Antibody Fv variants against the Brevibacillus UPF0122 protein BRLA_c033370

The target is the UPF0122 protein BRLA_c033370 from Brevibacillus: MLEKTNQVNLLFDFYASLLKGKQREYLELYYLDDLSLSEIAEMHEVSRQAVYDHIKRAEKQLYEYDEKLKLTAKYEQRQEVVRMMINLVEATGGDDTREELLILLRQLSEMD

The starting Fv, numbered sequentially along each chain, is: VH: QVQLQESGPGLVKPSETLSLTCTVSGFSLTRSFLHWVRQAPGKGLEWLGVIDPDRETQYNTPFTSRLTISVDTSKNQFSLKLSSVTAADTAVYYCALGTIFIIFHWGQGTLVTVSS VL: EIVLTQSPDFQSVTPKEKVTITCRASQSIDTDLHWYQQKPDQSPKLLIKHASILESGIPSRFSGSGSGTDFTLTINSLEAEDAATYYCQQVESYPLTFGQGTKLEIK

This is the structural model for those sequences.
């Protein structure tokens, strides 16, 4: 499966504080701000190859963090459970079951 | 869902130009690394080249004088042209999308036979 | 150019046994190596990225290890559907190169 820009955004949201210096900056410019490798290189007065190498290392580092910490998988599982609970609440006709489901949704929202 | 499909003539005469197109759906080519790989019958995988988001190309050494990779972002397609083909260029040709650290999403492959 | 040498070229194996495939690089490639599985008439399928990171959806019986020049793909309990050809690929530098492949067959 091709690694999507949305997946890199999620990895960045979880692990950006662990990246330092040019790794973080170039990754932001490339994936979040949509700058080309050449534009980033010109902006920072470095070679295009240097920018490429930094972004390559930054993305690899994000995957290595997630392999150990697995926050993306846990987040996706949590969001799926929340979605299922929302669907149940929307199907329920305003009773005690609805209130109990809302309590569970608040508990999930407060995790972290 | 990302899909890649190679298309082009399945038979090419020796000395002519092999021309293939990869049509991509479900993903934009604007920021992708766009690769071609081939596999001769019964043989291993051989990387041919890449065109990157800046439209800079890198070609495998044996192909530097014969290979051209190009992109048409308006059609969400990229293409391979290999000139002066011989029977040795008979292979299944794959297009692939890659990330900057080159994890491929592969096309289905298309056999091209070079024969008189 | 970085040459990848796989070993063995071919192996006939019994189901449920452990299989080890090696890939040796002609120079250090850090962990910039991927492993692919290819069944007949199919496109290659990514198994392991960055030498050791299992791709999503790949069974946990597959694992990868190594860095620098020596890399290993391991299948801990071989299944019948694992009969295929396996390739390592270096992604440290252009031109990109693949190992020559290791064909696994079931005894």
């Amino acid at each position: 499966m091709l690694e999507k820009t949305n997946q890199v955004n999620l990895l960045f949201d979880f692990y950006a504080s662990l990246l330092k210096g040019k790794q973080r900056e170039y990754l932001e410019l490339y994936y979040l701000d949509d700058l080309s490798l050449s534009e980033i290189a010109e902006m920072h007065e470095v070679s295009r190859q240097a920018v490429y190498d930094h972004i390559k290392r930054a993305e690899k580092q994000l995957y290595e963090y997630d392999e150990k910490l697995k926050l993306t998988a846990k987040y996706e599982q949590r969001q799926e459970v929340v979605r299922m609970m929302i669907n149940l609440v929307e199907a329920t006709g305003g009773d005690d079951t609805r209130e109990e489901l809302l309590i569970l949704l608040r508990q999930l929202s407060e995790m972290d | 869902q990302v899909q890649l499909q190679e298309s082009g003539p399945g038979l090419v005469k020796p000395s002519e130009t092999l021309s293939l197109t990869c049509t991509v759906s479900g993903f934009s080519l604007t920021r992708s690394f766009l690769h071609w790989v081939r596999q001769a019958p019964g043989k291993g995988l051989e990387w041919l080249g890449v065109i990157d988001p800046d439209r800079e190309t890198q070609y495998n050494t044996p192909f530097t004088s014969r290979l051209t990779i190009s992109v048409d972002t308006s059609k969400n397609q990229f293409s391979l042209k290999l000139s002066s083909v011989t029977a040795a260029d008979t292979a299944v040709y794959y297009c692939a999308l890659g990330t900057i650290f080159i994890i491929f999403h592969w096309g289905q492959g298309t056999l091209v036979t070079v024969s008189s | 150019e970085i040459v990848l040498t796989q070993s063995p070229d071919f192996q006939s194996v019994t189901p449920k046994e452990k299989v080890t495939i090696t890939c040796r690089a002609s120079q250090s490639i850090d962990t910039d190596l991927h492993w692919y599985q290819q069944k007949p008439d199919q496109s290659p399928k990514l198994l392991i990225k960055h030498a050791s990171i299992l791709e999503s959806g790949i069974p946990s019986r597959f694992s990868g290890s190594g860095s620098g020049t020596d890399f290993t793909l391991t299948i801990n309990s071989l299944e019948a559907e694992d009969a295929a050809t396996y390739y390592c690929q270096q992604v440290e530098s252009y031109p990109l190169t693949f190992g020559q492949g290791t064909k696994l067959e079931i005894k």

All structures and outcomes described here come from computation, and none has been measured in the laboratory.

The first step is VL Glu92Trp in CDR-L3, where the glutamate hydrogen-bonds through its backbone to target Lys56. Predicted binding is essentially unchanged, and the starting design remains the current lead. Tryptophan keeps the same hydrogen bond, and a contact made by the main chain probably depends little on which side chain is attached.

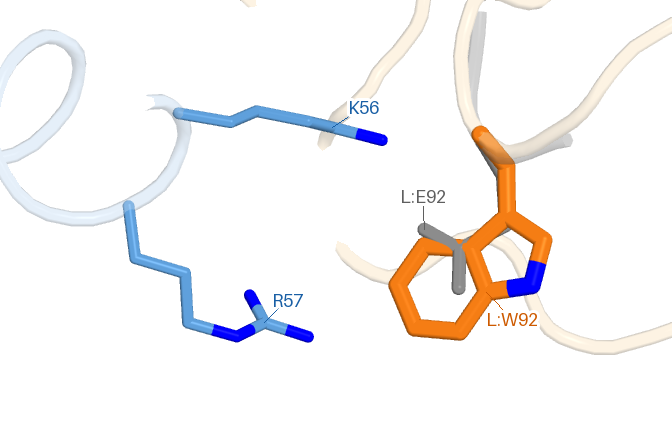
VL Glu92Trp beside target Lys56 and Arg57, with the old side chain in gray, the new one in orange and target residues in blue. In every panel, a dashed line is a polar contact in that particular model; the discussion ignores those that don't recur across predictions.

VH Arg31Phe alters a CDR-H1 arginine that lies against target Asp34, forms a salt bridge with it and hydrogen-bonds to target Tyr30. The variant ranks worse and is set aside. No reliable bound arrangement is obtained, so its contacts cannot be described, but phenylalanine has neither the charge nor the side-chain hydrogen-bond donors that this polar patch appears to favor.

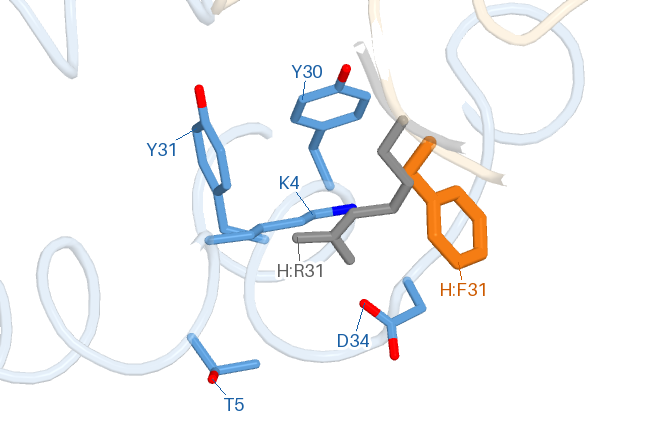
VH Arg31Phe, with target residues including Tyr30, Tyr31 and Asp34.

In the same loop, VH Phe33Trp enlarges a ring that rests on target Tyr52. Predicted affinity rises sharply, and this variant becomes the current lead. Tryptophan retains that contact, reaches target Leu37 and hydrogen-bonds to target Tyr30. CDR-H3 also rearranges its contacts: VH Ile100 gains target Leu37 but loses target Ile55 and Lys56 and its backbone hydrogen bond to target Tyr52, while VH Phe101 gains target Tyr52 and Ile55. The indole probably suits this site because it combines a broad nonpolar face with an NH donor.

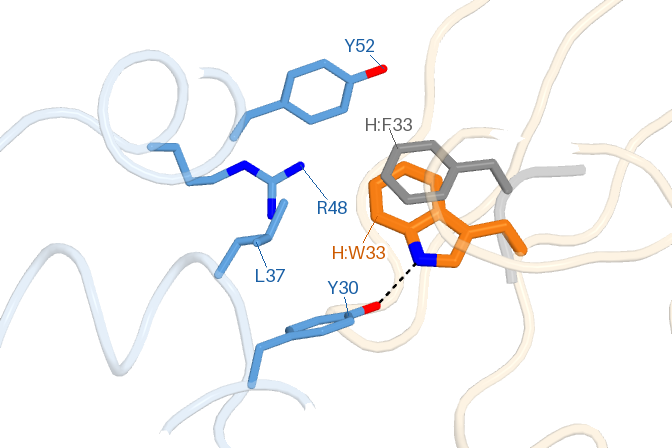
VH Phe33Trp among target Tyr30, Leu37, Arg48 and Tyr52.

VL Ile53Lys replaces a CDR-L2 isoleucine that sits against target Tyr63 and Glu67. Predicted binding is much weaker, so isoleucine stays. The complex can no longer be modelled with confidence. Although a lysine might pair with the target glutamate, the result suggests that compact nonpolar packing against the tyrosine matters more.

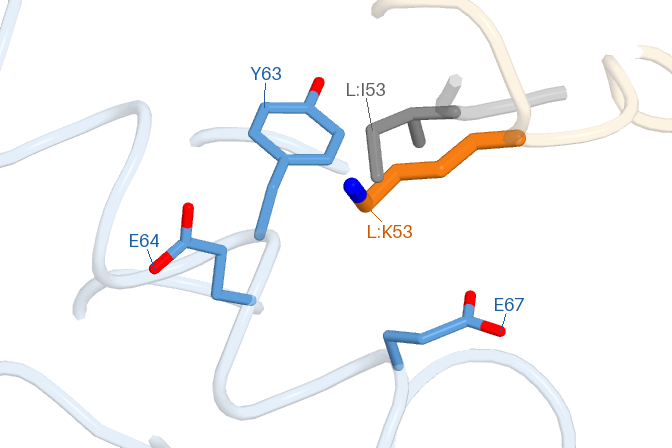
VL Ile53Lys near target Tyr63, Glu64 and Glu67.

The next step, VH Phe104Tyr, adds a hydroxyl to a CDR-H3 ring in contact with target Lys4. The design ranks better, and the mutation joins VH Trp33 in the current lead. Tyrosine still touches target Lys4 and now also meets target Met1, as does VH Phe27. No hydrogen bond is seen for the hydroxyl, so the benefit may come from wider contact with the target's N-terminal segment.

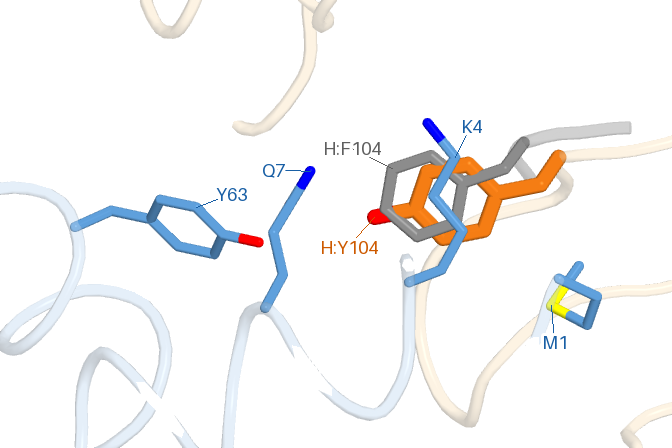
VH Phe104Tyr with target Met1, Lys4, Gln7 and Tyr63.

At the base of CDR-H3, VH Leu97Arg changes a leucine that touches target Met1. Predicted affinity falls, and the mutation is dropped. Arginine only grazes target Lys4 and Thr5, and neither it nor VH Phe27 now packs against the methionine. A long cationic side chain is probably a poor substitute for leucine here, particularly with a target lysine nearby.

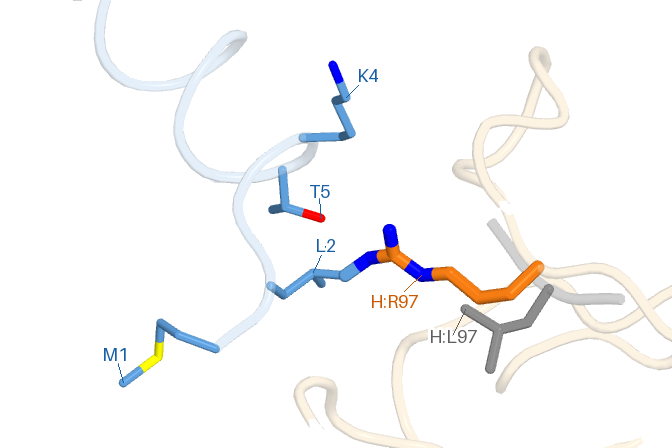
VH Leu97Arg with target Met1, Leu2, Lys4 and Thr5.

VL Glu55Asp shortens a CDR-L2 side chain that forms a salt bridge with target Lys4. Predicted binding is stronger, and the variant takes over as the current lead. The salt bridge persists, while VH Thr99 and VH Tyr104 gain contact with target Thr5 and VH His105 hydrogen-bonds to target Glu3. VH Phe27 loses target Met1. The shorter acid may hold the lysine in a position that lets the neighboring target residues settle against CDR-H3.

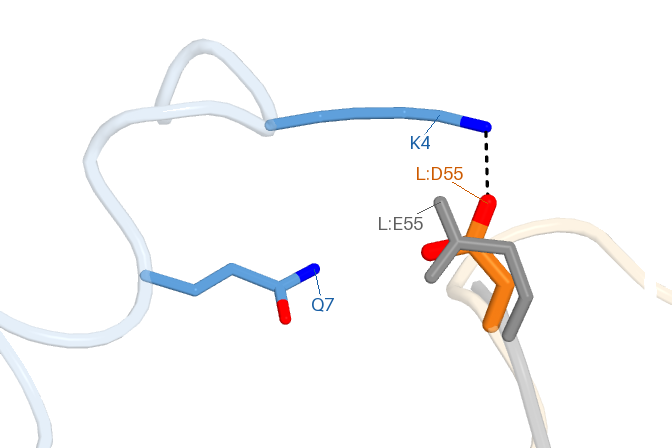
VL Glu55Asp beside target Lys4 and Gln7.

VH Phe101Gln substitutes an amide for the CDR-H3 ring that lies against target Tyr52, Ile55, Lys56 and Glu59. This design ranks worse than the current lead and is not kept. Of these partners, glutamine retains only Lys56. Nearby contacts shift in both directions: VH Thr99, for example, gains a hydrogen bond to target Glu59 but leaves target Thr5. The new contacts apparently do not make up for an aromatic ring spread across the target helix.

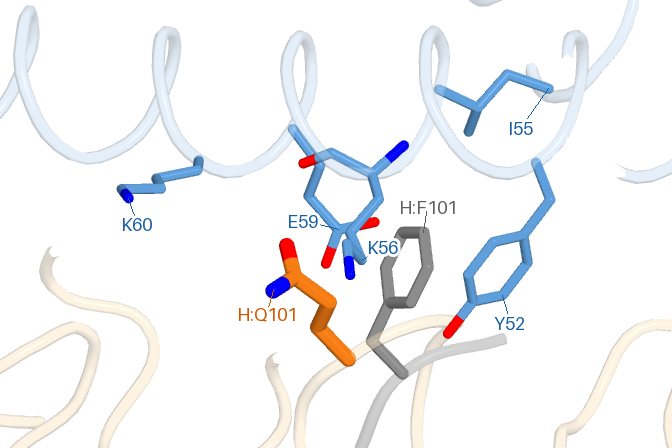
VH Phe101Gln with target Tyr52, Ile55, Lys56, Glu59 and Lys60.

In CDR-L3, VL Tyr94Phe removes the hydroxyl from a ring that contacts target Tyr52. Predicted affinity holds about level, and the current lead keeps its tyrosine. Phenylalanine makes the same contact, which suggests that the hydroxyl contributes little.

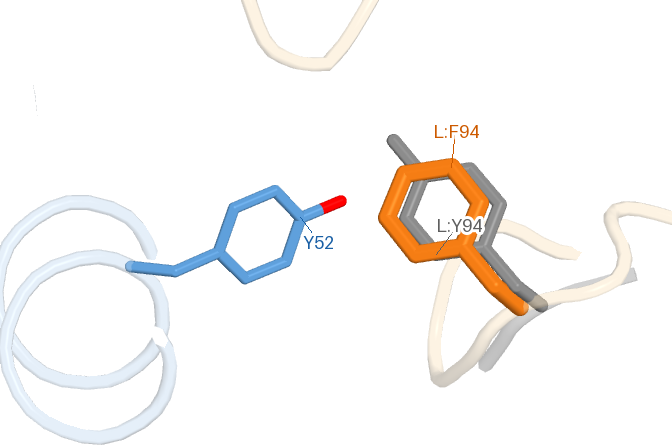
VL Tyr94Phe next to target Tyr52.

VL Asp30Gly removes a CDR-L1 side chain that is salt-bridged to target Lys60. The ranking hardly moves, and the mutation is not adopted. Glycine has no persistent contact with the target. The bridge may be dispensable because VL Thr31 and VL Asp32 also engage that lysine.

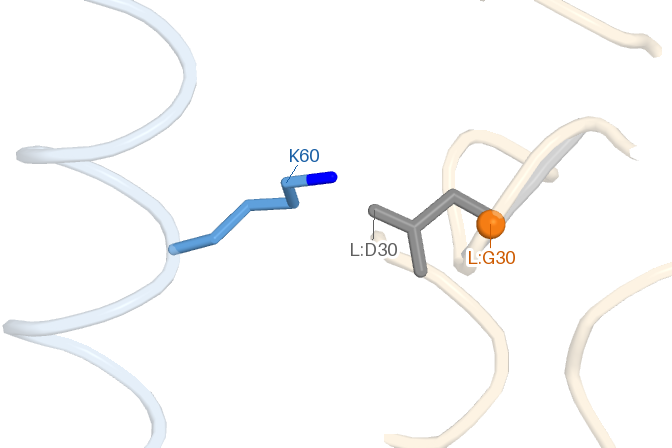
VL Asp30Gly next to target Lys60.

At the same position, VL Asp30Asn swaps the aspartate paired with target Lys60 for a neutral amide of similar size. Predicted binding is again comparable, leaving the current lead as it is. Asparagine only brushes the lysine. Together with the glycine variant, this implies that the charge at VL position 30 adds little.

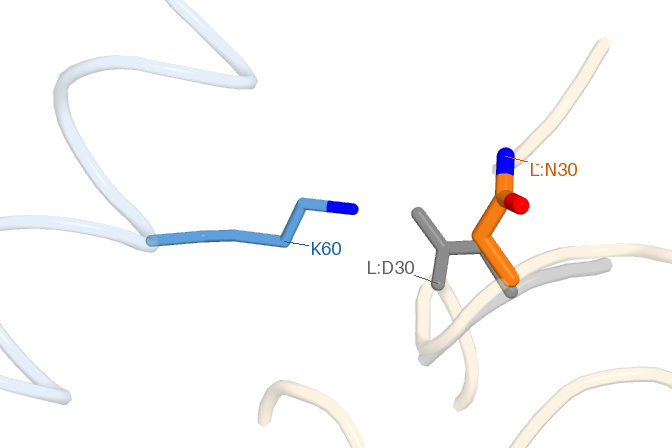
VL Asp30Asn next to target Lys60.

VH Arg31Lys returns to the CDR-H1 arginine, which in the current lead pairs with target Asp34 and hydrogen-bonds to the backbone of target Tyr30. The two designs rank about equally, and arginine is retained. Lysine preserves the packing and the salt bridge with the aspartate but lacks the hydrogen bond. Set beside the phenylalanine result, this points to positive charge as the feature that matters.

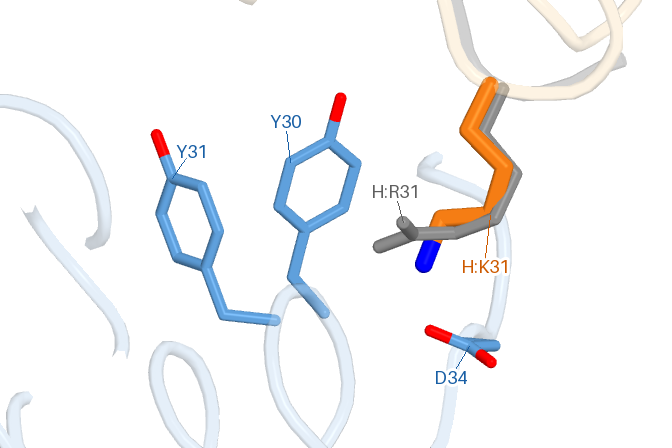
VH Arg31Lys with target Tyr30, Tyr31 and Asp34.

VL Asp55Trp puts a large aromatic residue in place of the aspartate that forms a salt bridge with target Lys4. Predicted affinity falls steeply, and aspartate stays. The modelling yields no dependable placement of the Fv on the target. Since both glutamate and aspartate support the bridge, loss of the charge is a likely cause, although the bulk of the indole may also contribute.

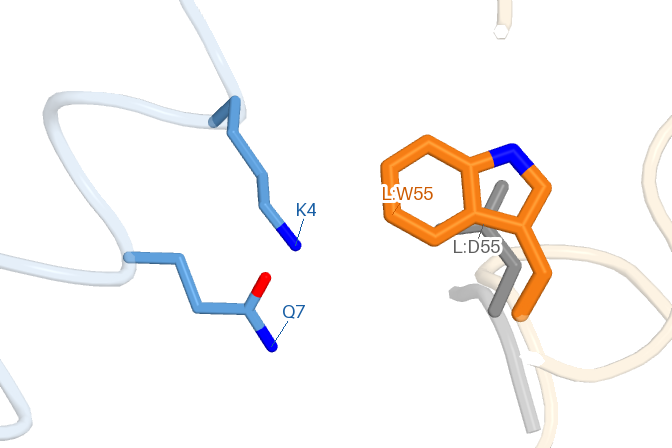
VL Asp55Trp beside target Lys4 and Gln7.

VH Tyr104Asp introduces an acid where the CDR-H3 tyrosine rests against target Lys4 and Thr5. Predicted binding is weaker, and the current lead stands. Aspartate still touches the lysine and forms a salt bridge with it, and VL Glu92 gains one with target Lys56. However, the contact with target Thr5 disappears, along with the hydrogen bonds from VH His105 to target Glu3, VL His50 to target Glu59 and the VL Ser56 backbone to target Lys4. An aromatic ring here seems to support the surrounding interface in a way that an added charge pair cannot.

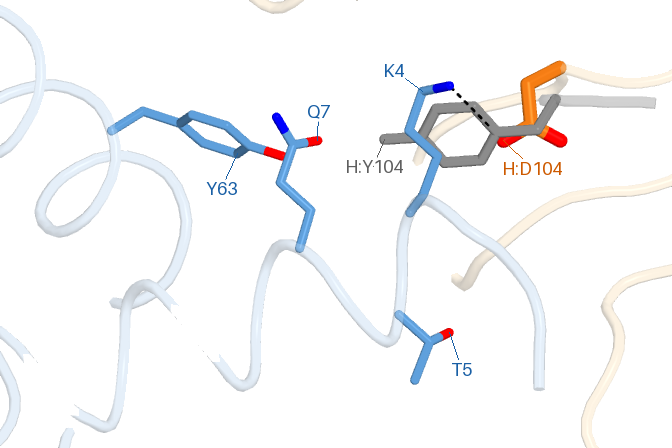
VH Tyr104Asp with target Lys4, Thr5, Gln7 and Tyr63.

VL Val91Ser changes a CDR-L3 valine whose backbone hydrogen-bonds to target Lys56. The variant ranks far worse and is discarded. Serine loses that bond and makes only glancing contact with target Tyr52 and Lys56. Farther away, CDR-H3 loses contacts with target Glu3 and Thr5, and VL Lys49 comes close to the like-charged target Lys4, although VH Phe27 regains target Met1 and VL Glu92 pairs with target Lys56. The valine side chain may act indirectly, bracing the loop so that its backbone is correctly placed.

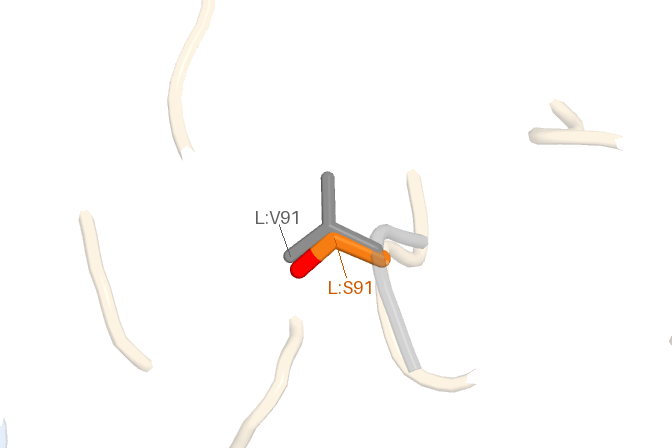
VL Val91Ser, with no target residue close enough to be drawn.

VL Tyr94Ile exchanges the CDR-L3 ring that contacts target Tyr52 for a branched aliphatic side chain. Predicted binding is much weaker, so tyrosine is kept. Isoleucine makes no lasting contact with the target, and a new salt bridge between VL Glu92 and target Lys56 does not compensate. Because phenylalanine is tolerated here, the position probably needs the reach and flat face of an aromatic ring, beyond hydrophobicity alone.

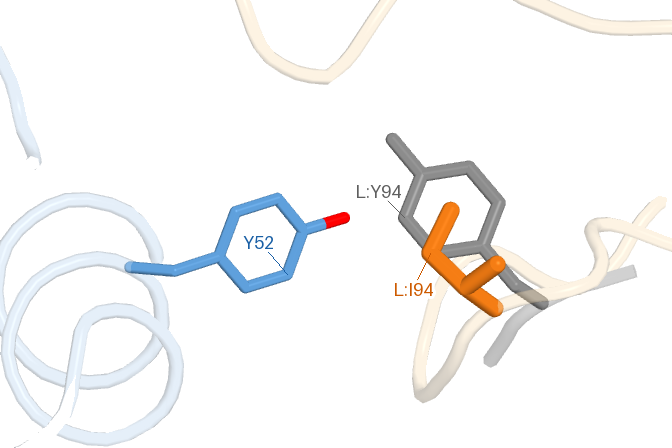
VL Tyr94Ile next to target Tyr52.

The best design overall carries VH Phe33Trp, VH Phe104Tyr and VL Glu55Asp. It ranks far better than the starting Fv, and its interface is predicted with confidence.

Its sequence is: VH: QVQLQESGPGLVKPSETLSLTCTVSGFSLTRSWLHWVRQAPGKGLEWLGVIDPDRETQYNTPFTSRLTISVDTSKNQFSLKLSSVTAADTAVYYCALGTIFIIYHWGQGTLVTVSS VL: EIVLTQSPDFQSVTPKEKVTITCRASQSIDTDLHWYQQKPDQSPKLLIKHASILDSGIPSRFSGSGSGTDFTLTINSLEAEDAATYYCQQVESYPLTFGQGTKLEIK

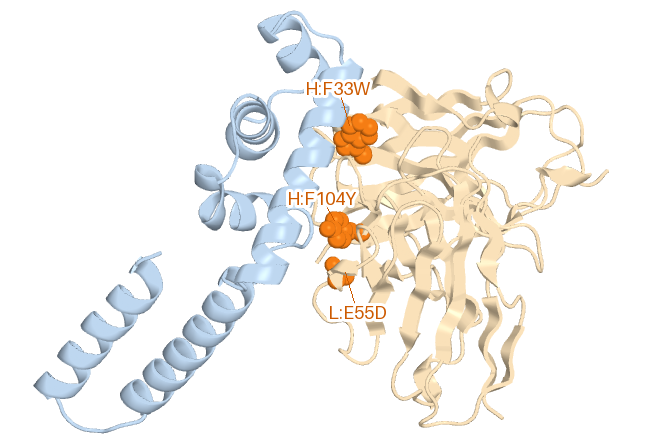
The whole final complex, with the target in pale blue, the Fv in pale orange and the side chains that differ from the start as orange spheres.

The predictions favor a binder that surrounds target Tyr52 with aromatic side chains: tryptophan at VH 33, which also reaches target Tyr30 and Leu37, phenylalanine at VH 101, and tyrosine or phenylalanine at VL 94. At the target's N-terminal segment, they favor an acid at VL 55 to pair with target Lys4, with aspartate preferred to glutamate, and a tyrosine at VH 104. Either arginine or lysine at VH 31 suits target Asp34. Isoleucine at VL 53, against target Tyr63, is preferred to the one alternative tried, as are leucine at VH 97 and valine at VL 91.

In the model, VH Asp52 and Asp54 also pair with target Arg48, and VL Asp32 with target Lys56 and Lys60, although no step tests these positions. VL 30 and VL 92 tolerate the substitutions examined. The changes to avoid are replacing the interface's aromatic rings with polar or aliphatic groups, making the aliphatic positions polar or charged, and placing bulky neutral rings at VH 31 or VL 55. In these predictions, an extra salt bridge does not make up for lost packing and the hydrogen bonds that go with it.